Edits to a minibinder against the bacterial ribonuclease VapC

An arginine on a surface loop of the ribonuclease VapC marked one side of the site studied here. The site also held a hydrophobic patch and several aspartates, and the binder was a 76-residue helical minibinder. All structures and outcomes were computed, so a prediction of the interface, not an assay, decided each verdict.

Target sequence: MTPDVNVLVAAFRSDHPHHIVARPWLEQAVAAVSSGTTLTVMPMVVASFLRLVTSPRIFRSPTPIEQAVDFVDALLAVPGVQLMELGSEWPRLRRLCLDKQFAGNLLPDAWLAAAVVHSGEHLVSFDRDFRKSINRAHFTLLEASA

Starting binder sequence: MKKEIVKLLKEAYENLKNEFSEELKMAATFAIYEPTRENIEFALDHFKDLAEELKDEEKRKFLQKIIKEIEEELKN

Predicted starting complex, target first:
Amino acid sequence: MTPDVNVLVAAFRSDHPHHIVARPWLEQAVAAVSSGTTLTVMPMVVASFLRLVTSPRIFRSPTPIEQAVDFVDALLAVPGVQLMELGSEWPRLRRLCLDKQFAGNLLPDAWLAAAVVHSGEHLVSFDRDFRKSINRAHFTLLEASA
Amino acid sequence: MKKEIVKLLKEAYENLKNEFSEELKMAATFAIYEPTRENIEFALDHFKDLAEELKDEEKRKFLQKIIKEIEEELKN
Repeated sequence: MTPDVNVLVAAFRSDHPHHIVARPWLEQAVAAVSSGTTLTVMPMVVASFLRLVTSPRIFRSPTPIEQAVDFVDALLAVPGVQLMELGSEWPRLRRLCLDKQFAGNLLPDAWLAAAVVHSGEHLVSFDRDFRKSINRAHFTLLEASA
Repeated sequence: MKKEIVKLLKEAYENLKNEFSEELKMAATFAIYEPTRENIEFALDHFKDLAEELKDEEKRKFLQKIIKEIEEELKN
């Protein structure tokens, strides 16, 4: 299974409103890898994670880039956690762009959806809108606490 | 004041989320779930940037109205 960027940011930043849901999810996902499951990290999710946690437009005390990189490195160092190799998902991304008219700010989510579907992965996100592009069998919605 | 602002932020989110960057979605989420003045002002900055970029007149006018209503609530 693979986390969306909103899950990783929420798990990493204790001041994120969804931290109480996302952090336990990530810890359980990492722990389950030792019993034969896979935790997959998508490259575009890493890039967005680094951008978002270092942003002074989101966080009053943005994460220093070195600390954000250290978190990603620590996650990828866990045996059974893998960084996905991408590129072959282009035909599906192309189809999403042409059929759904995904453009501009929709494109990062469209790329993630294409990669998830193409690789047979399972996406976990707080964003219900992924149900428009990913079959329910390959998507889990995390529910934000009230 | 804060309840009305959260209602306005949710309305903008649900109607315009296809226009939102990941950064804007996250700023809006912070303001919706922790409506401090600082979080609301961060979200408004992103809303104003988007309003300048939107080509769809109906969406732009809707967002500008939301911005003005939130700003009025902040005066109190």

In the starting model, binder helix 3 met that arginine, target R57. Helix 2 lay across target V9, L52, I58 and F59 and reached the loop around P17, while helix 1 touched target N105, L106 and D129. Each design was compared with the baseline, the best design up to that point. Edits always refer to binder residues.

H46N ranked lower than the starting design and was dropped. On helix 3, H46 had rested against target R57 and hydrogen-bonded to its backbone. The smaller asparagine still hydrogen-bonded to R57 but kept neither original contact, a loss that new contacts from binder M26 and F42 apparently did not offset.

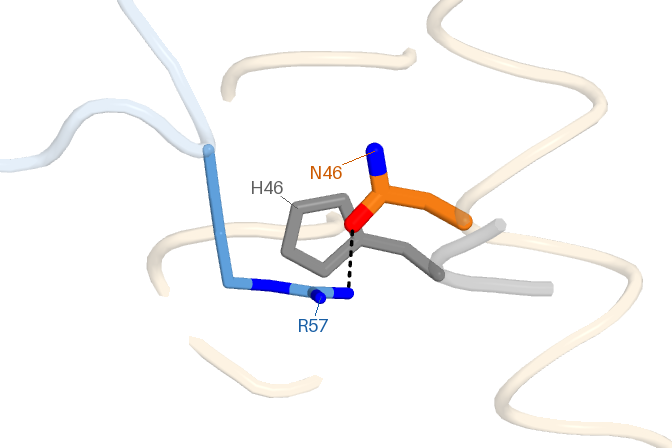
H46N beside target R57, with the old side chain in gray, the new one in orange and target residues in blue. The close-ups each come from a single predicted structure, whose polar contacts are dashed; the text counts only contacts that most of the models share.

Y33F was predicted to be very harmful. Y33, on helix 2, had lain against target P17, H18 and A144, and the variant could not be placed reliably. Phenylalanine lacks only the hydroxyl, which suggested a role for that group, although no hydrogen bond had been identified to explain it.

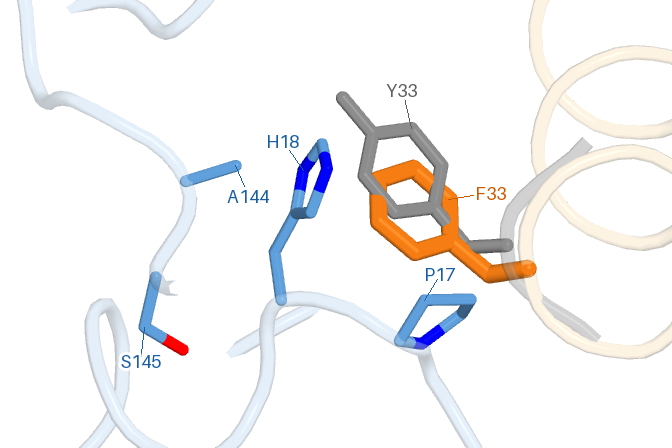
Y33F with target P17, H18, A144 and S145.

N18L+E22K+Y33F ranked far lower, and its binding mode was uncertain. Binder N18 had touched target L106, and E22 had sat against target L52, close to the like charge of D109. Because Y33F alone had caused a large drop, the design revealed little about the other two edits.

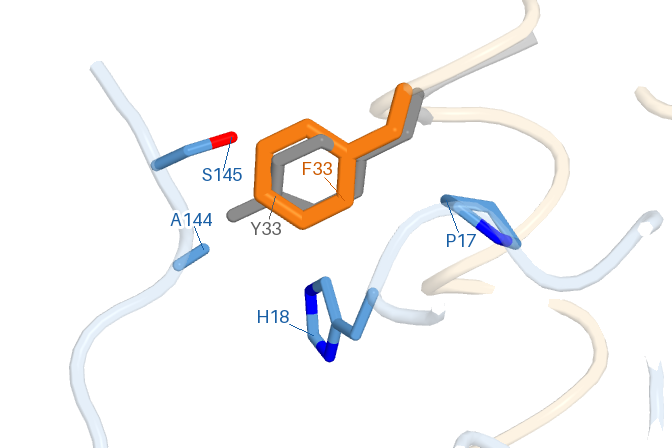
The Y33F edit of this combination, near target P17, H18, A144 and S145.

H46F left the ranking about unchanged and was not adopted. Phenylalanine gave up the hydrogen bond to the backbone of target R57 but stayed in contact with that residue, while binder M26 and F42 gained contacts with target F59 and R57, respectively. A flat ring against the arginine thus seemed sufficient at this position.

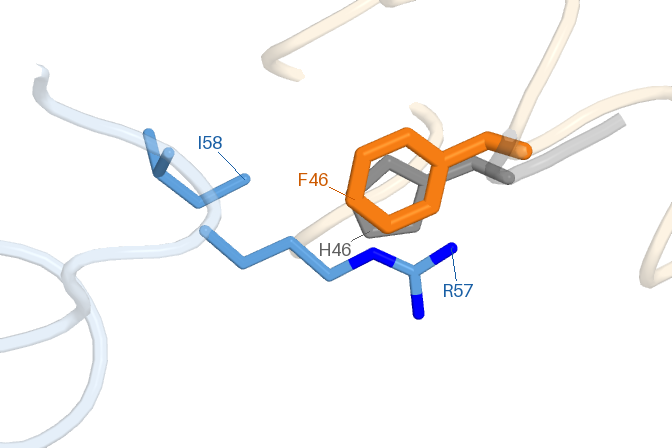
H46F with target R57 and I58.

The calculation disfavored D45Y. D45, on helix 3, had only grazed target R57, and the tyrosine variant had no dependable placement. Replacing a small acid near an arginine with a bulky neutral ring may have been unfavorable, but so slight a contact did not establish the cause.

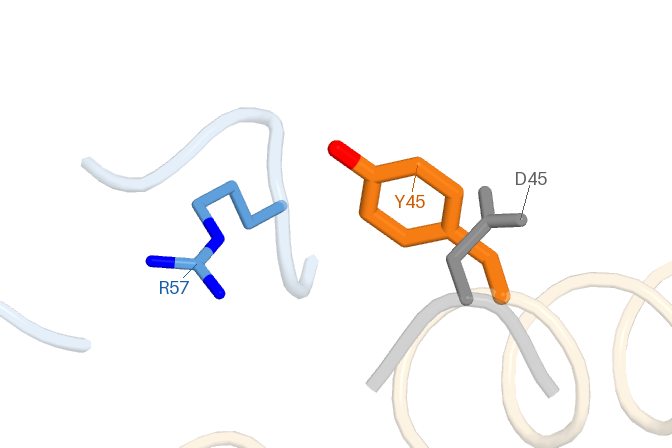
D45Y next to target R57.

E22A+E34P+D45P was predicted to bind much worse. The edits shortened binder E22, which had touched target L52, replaced loop residue E34 beside target P17, and put a proline into helix 3. No reliable complex emerged. Proline tends to break helices, making D45P a plausible cause, but the effects could not be separated.

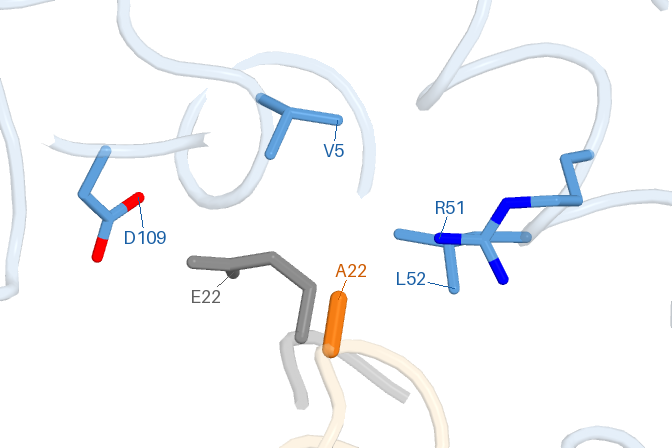
The E22A edit with target V5, R51, L52 and D109.

E23Y ranked far below the baseline. E23, on helix 2, had formed a salt bridge with target R51 while lying against L52 and I58. Glutamate suited this mixed surface, with a nonpolar stem and a charged tip. Tyrosine removed the charge and added bulk, either of which might explain why the model no longer settled on an arrangement.

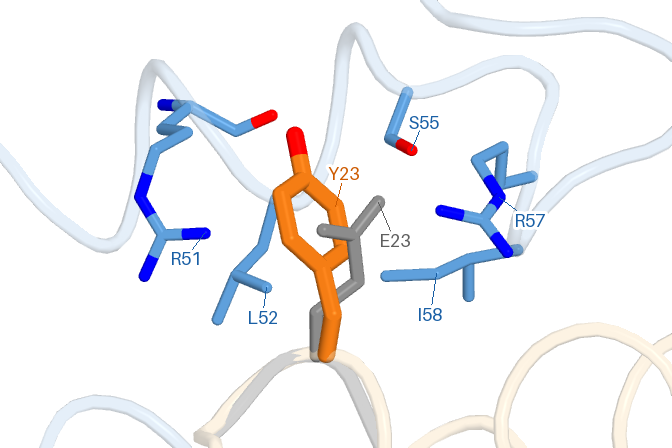
E23Y laid onto the earlier design's pose, with target R51, L52, S55, R57 and I58.

M26L was predicted to be harmful, and its position on the target was uncertain. M26 had extended from helix 2 to target V9 and I58. Leucine is similarly hydrophobic but shorter and branched, so this patch probably depended on the reach and flexibility of methionine.

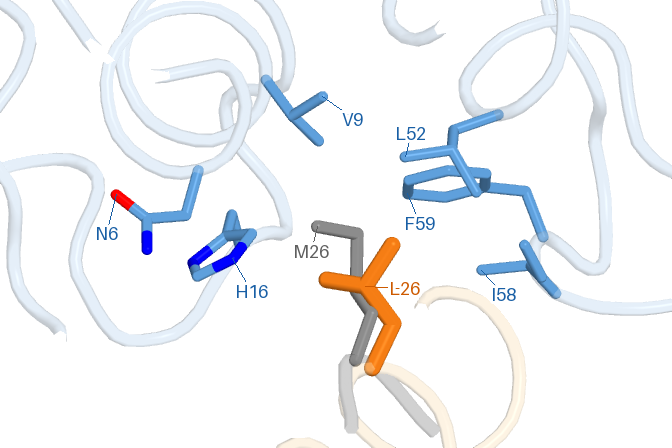
M26L among target N6, V9, H16, L52, I58 and F59.

F20L was strongly disfavored and gave no trustworthy model of the complex. F20, in the loop between binder helices 1 and 2, had made only marginal contact with target N105. The contacts did not explain the drop; an effect on the shape of the binder's own loop was possible.

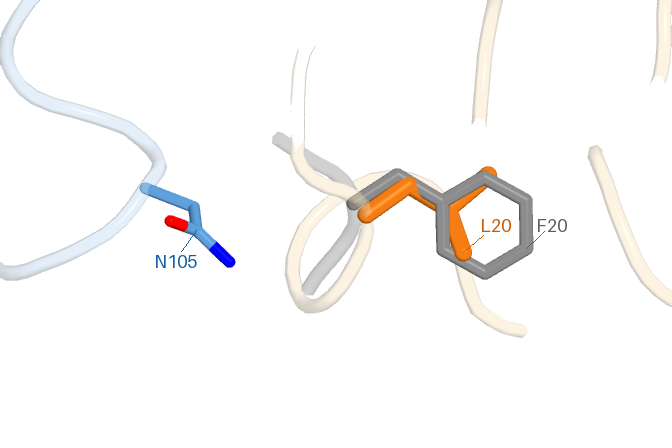
F20L near target N105.

E22Q ranked far higher and became the baseline. On helix 2, E22 had touched target L52 while holding a negative charge near target D109. Glutamine, of nearly the same size but neutral, kept the L52 contact, added one with target P108 and hydrogen-bonded to target S48. Relief of charge repulsion, together with an amide able to donate hydrogen bonds, was the likely explanation. On helix 3, binder F42 gained contact with target R57, and D45 formed a salt bridge with it.

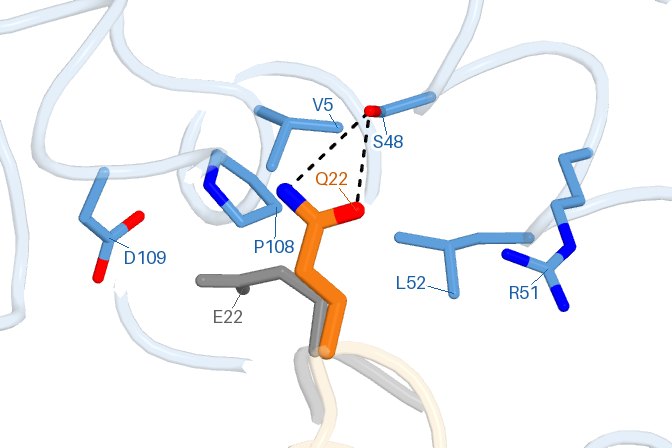
E22Q with target V5, S48, R51, L52, P108 and D109.

F42L was predicted to be harmless but brought no gain, so F42 stayed. From helix 3, the ring had covered target R57, I58 and F59, whereas leucine reached only R57 and I58. Among other shifts, binder D45 lost its salt bridge to R57 and binder F30 gained contact with I58. A smaller hydrophobic side chain appeared adequate here.

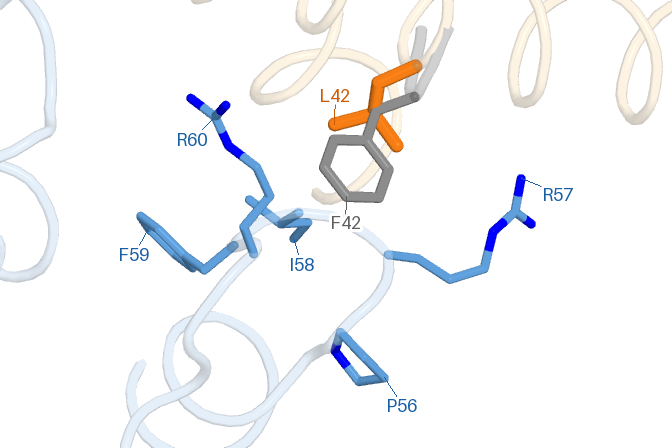
F42L against the target loop of P56, R57, I58, F59 and R60.

E23K+M26Y+Y33W ranked much lower, with no well-defined binding mode. Lysine placed a positive charge where E23 had paired with target R51. Tyrosine put a rigid ring where M26 had met target V9, L52 and I58, and tryptophan enlarged the residue beside target P17 and H18. Repulsion and crowding were both plausible, but no single edit could be blamed.

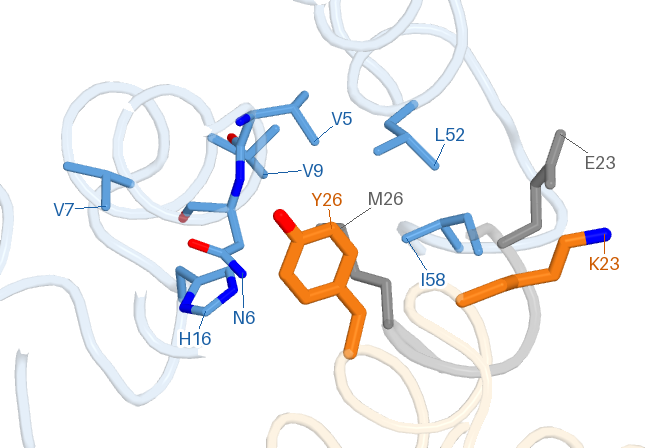
M26Y and E23K with target residues including V9, H16, L52 and I58.

The calculation strongly disfavored K25I. K25, on helix 2, had formed salt bridges with target D109 and D127, and the variant could not be positioned with confidence. A short, branched hydrocarbon cannot pair with aspartates, so this acidic patch probably needed a long, positive side chain.

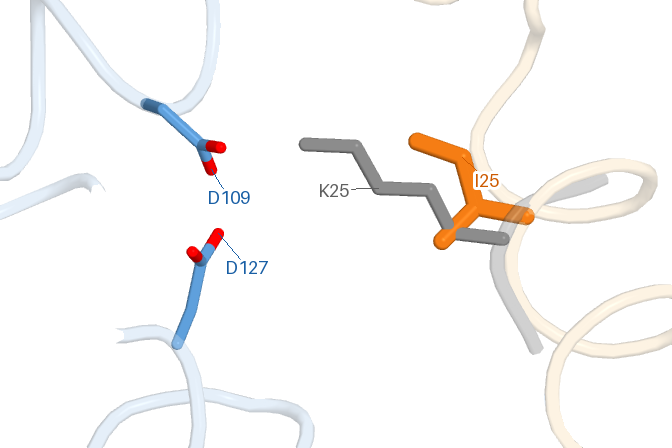
K25I facing target D109 and D127.

F20M+F30M+N39Q was predicted to bind better and became the baseline, with E22Q retained. On helix 2, M30 met target H16, P17 and F59, as F30 had. M20 still only brushed target N105, and Q39, on helix 3, came into faint contact with target I58. Binder E23 lay more closely against target R51, while K25 lost its bridge to target D127 and M26 its contact with target L52. These shifts did not clearly explain the gain, and no edit could be credited alone.

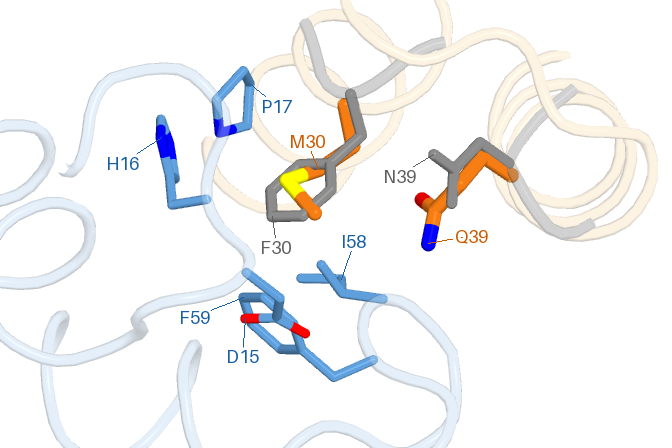
F30M and N39Q with target D15, H16, P17, I58 and F59.

E34N+A43L+H46N was predicted to be very harmful. None of the new side chains held a steady contact with the target, so the grip of position 46 on target R57 was gone. Binder E38 also lost target R60, and F42 lost target I58 and F59, although M30 gained target D15. Helix 3 seemed to have loosened from the loop, perhaps because of the larger residue at 43, but the edits were not separated.

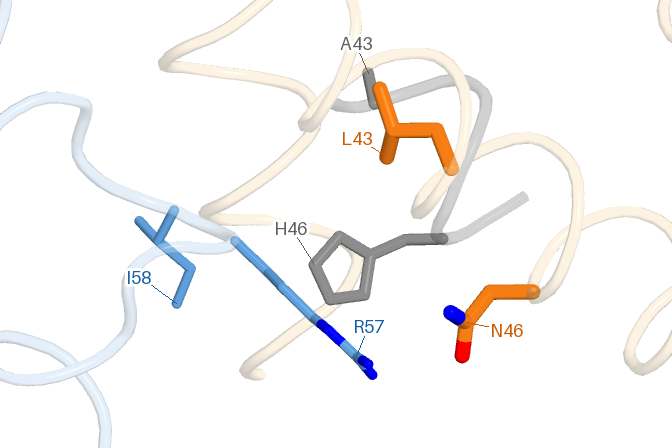
H46N and A43L near target R57 and I58.

L9M+F42L+H46N ranked level with the baseline and was not kept. Position 9, on helix 1, had no steady target contact before or after. L42 touched only target R57, where F42 had spanned R57 through R60, and binder D45 lost its salt bridge. N46, however, kept the hydrogen bond to the R57 backbone and also bonded to its side chain, which may have preserved the hold on the loop.

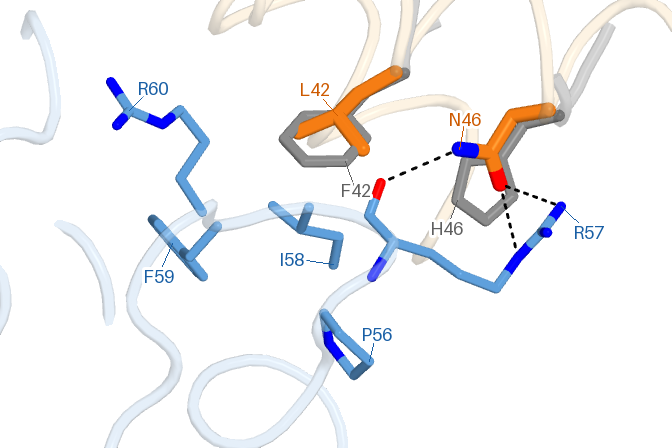
F42L and H46N with target P56, R57, I58, F59 and R60.

N18Q+E19K+E23H was predicted to bind far worse, and the complex was poorly defined. On helix 1, N18 had touched target L106 and E19 had made a backbone hydrogen bond with target N105. Histidine removed the charge that paired binder E23 with target R51. That loss fitted the other results at position 23, though the helix 1 edits may have contributed.

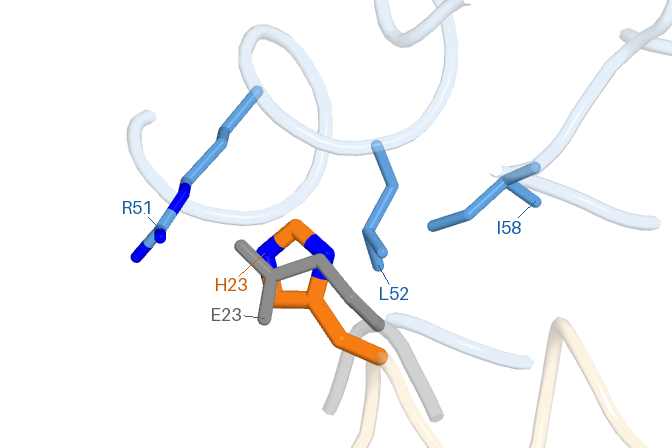
The E23H edit with target R51, L52 and I58.

H46N alone, made on the current baseline, was predicted to be neutral and was not adopted. N46 gave up the ring contact with target R57 but hydrogen-bonded to both its backbone and its side chain, while binder D45 lost its salt bridge. The same edit had ranked lower in the starting design, where the backbone bond was lost. Position 46 therefore seemed to need either a ring against R57 or a hydrogen bond to its backbone.

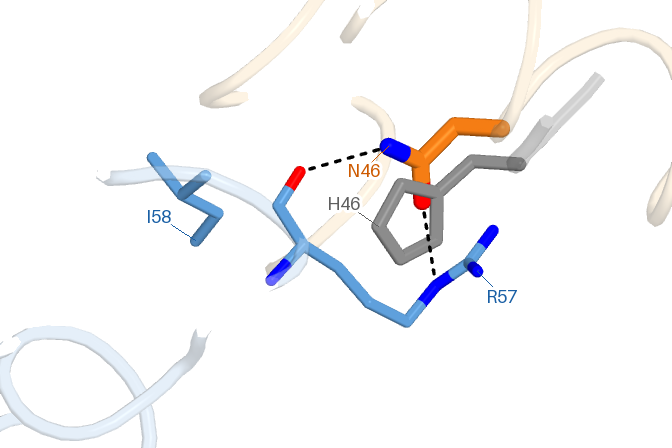
H46N with target R57 and I58.

The best design overall carried F20M+E22Q+F30M+N39Q. It ranked far higher than the start, and its interface was predicted with confidence.

Final binder sequence: MKKEIVKLLKEAYENLKNEMSQELKMAATMAIYEPTREQIEFALDHFKDLAEELKDEEKRKFLQKIIKEIEEELKN

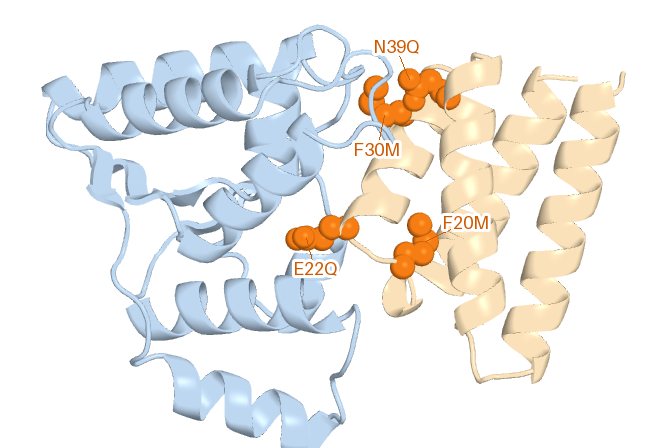
The final complex, with the target in pale blue, the binder in pale orange and side chains that differ from the start as orange spheres.

For this target, the predictions favored an interface carried by binder helix 2. The clearest preference was a neutral amide at 22, which in the final model hydrogen-bonded to target S48 and R51 without bringing an acid near D109. Its neighbors were best left charged, with glutamate at 23 for target R51 and lysine at 25 for target D109. Methionine suited position 26 against target V9 and I58, methionine or phenylalanine served at 30 against H16, P17 and F59, and tyrosine was preferred at 33 beside P17 and H18.

Helix 3 held the target's arginine loop with a hydrophobic residue at 42, a ring or backbone hydrogen-bonding group at 46, and acids at 45 and 49 for R57 and at 38 for R60. Helix 1 added a salt bridge from K17 to target D129, though the roles of positions 17, 38 and 49 were not tested by edits. The predictions argued against glutamate at 22, loss of the native charge at 23 or 25, tyrosine at 45, and even conservative-looking swaps to leucine at 20 or 26 or to phenylalanine at 33.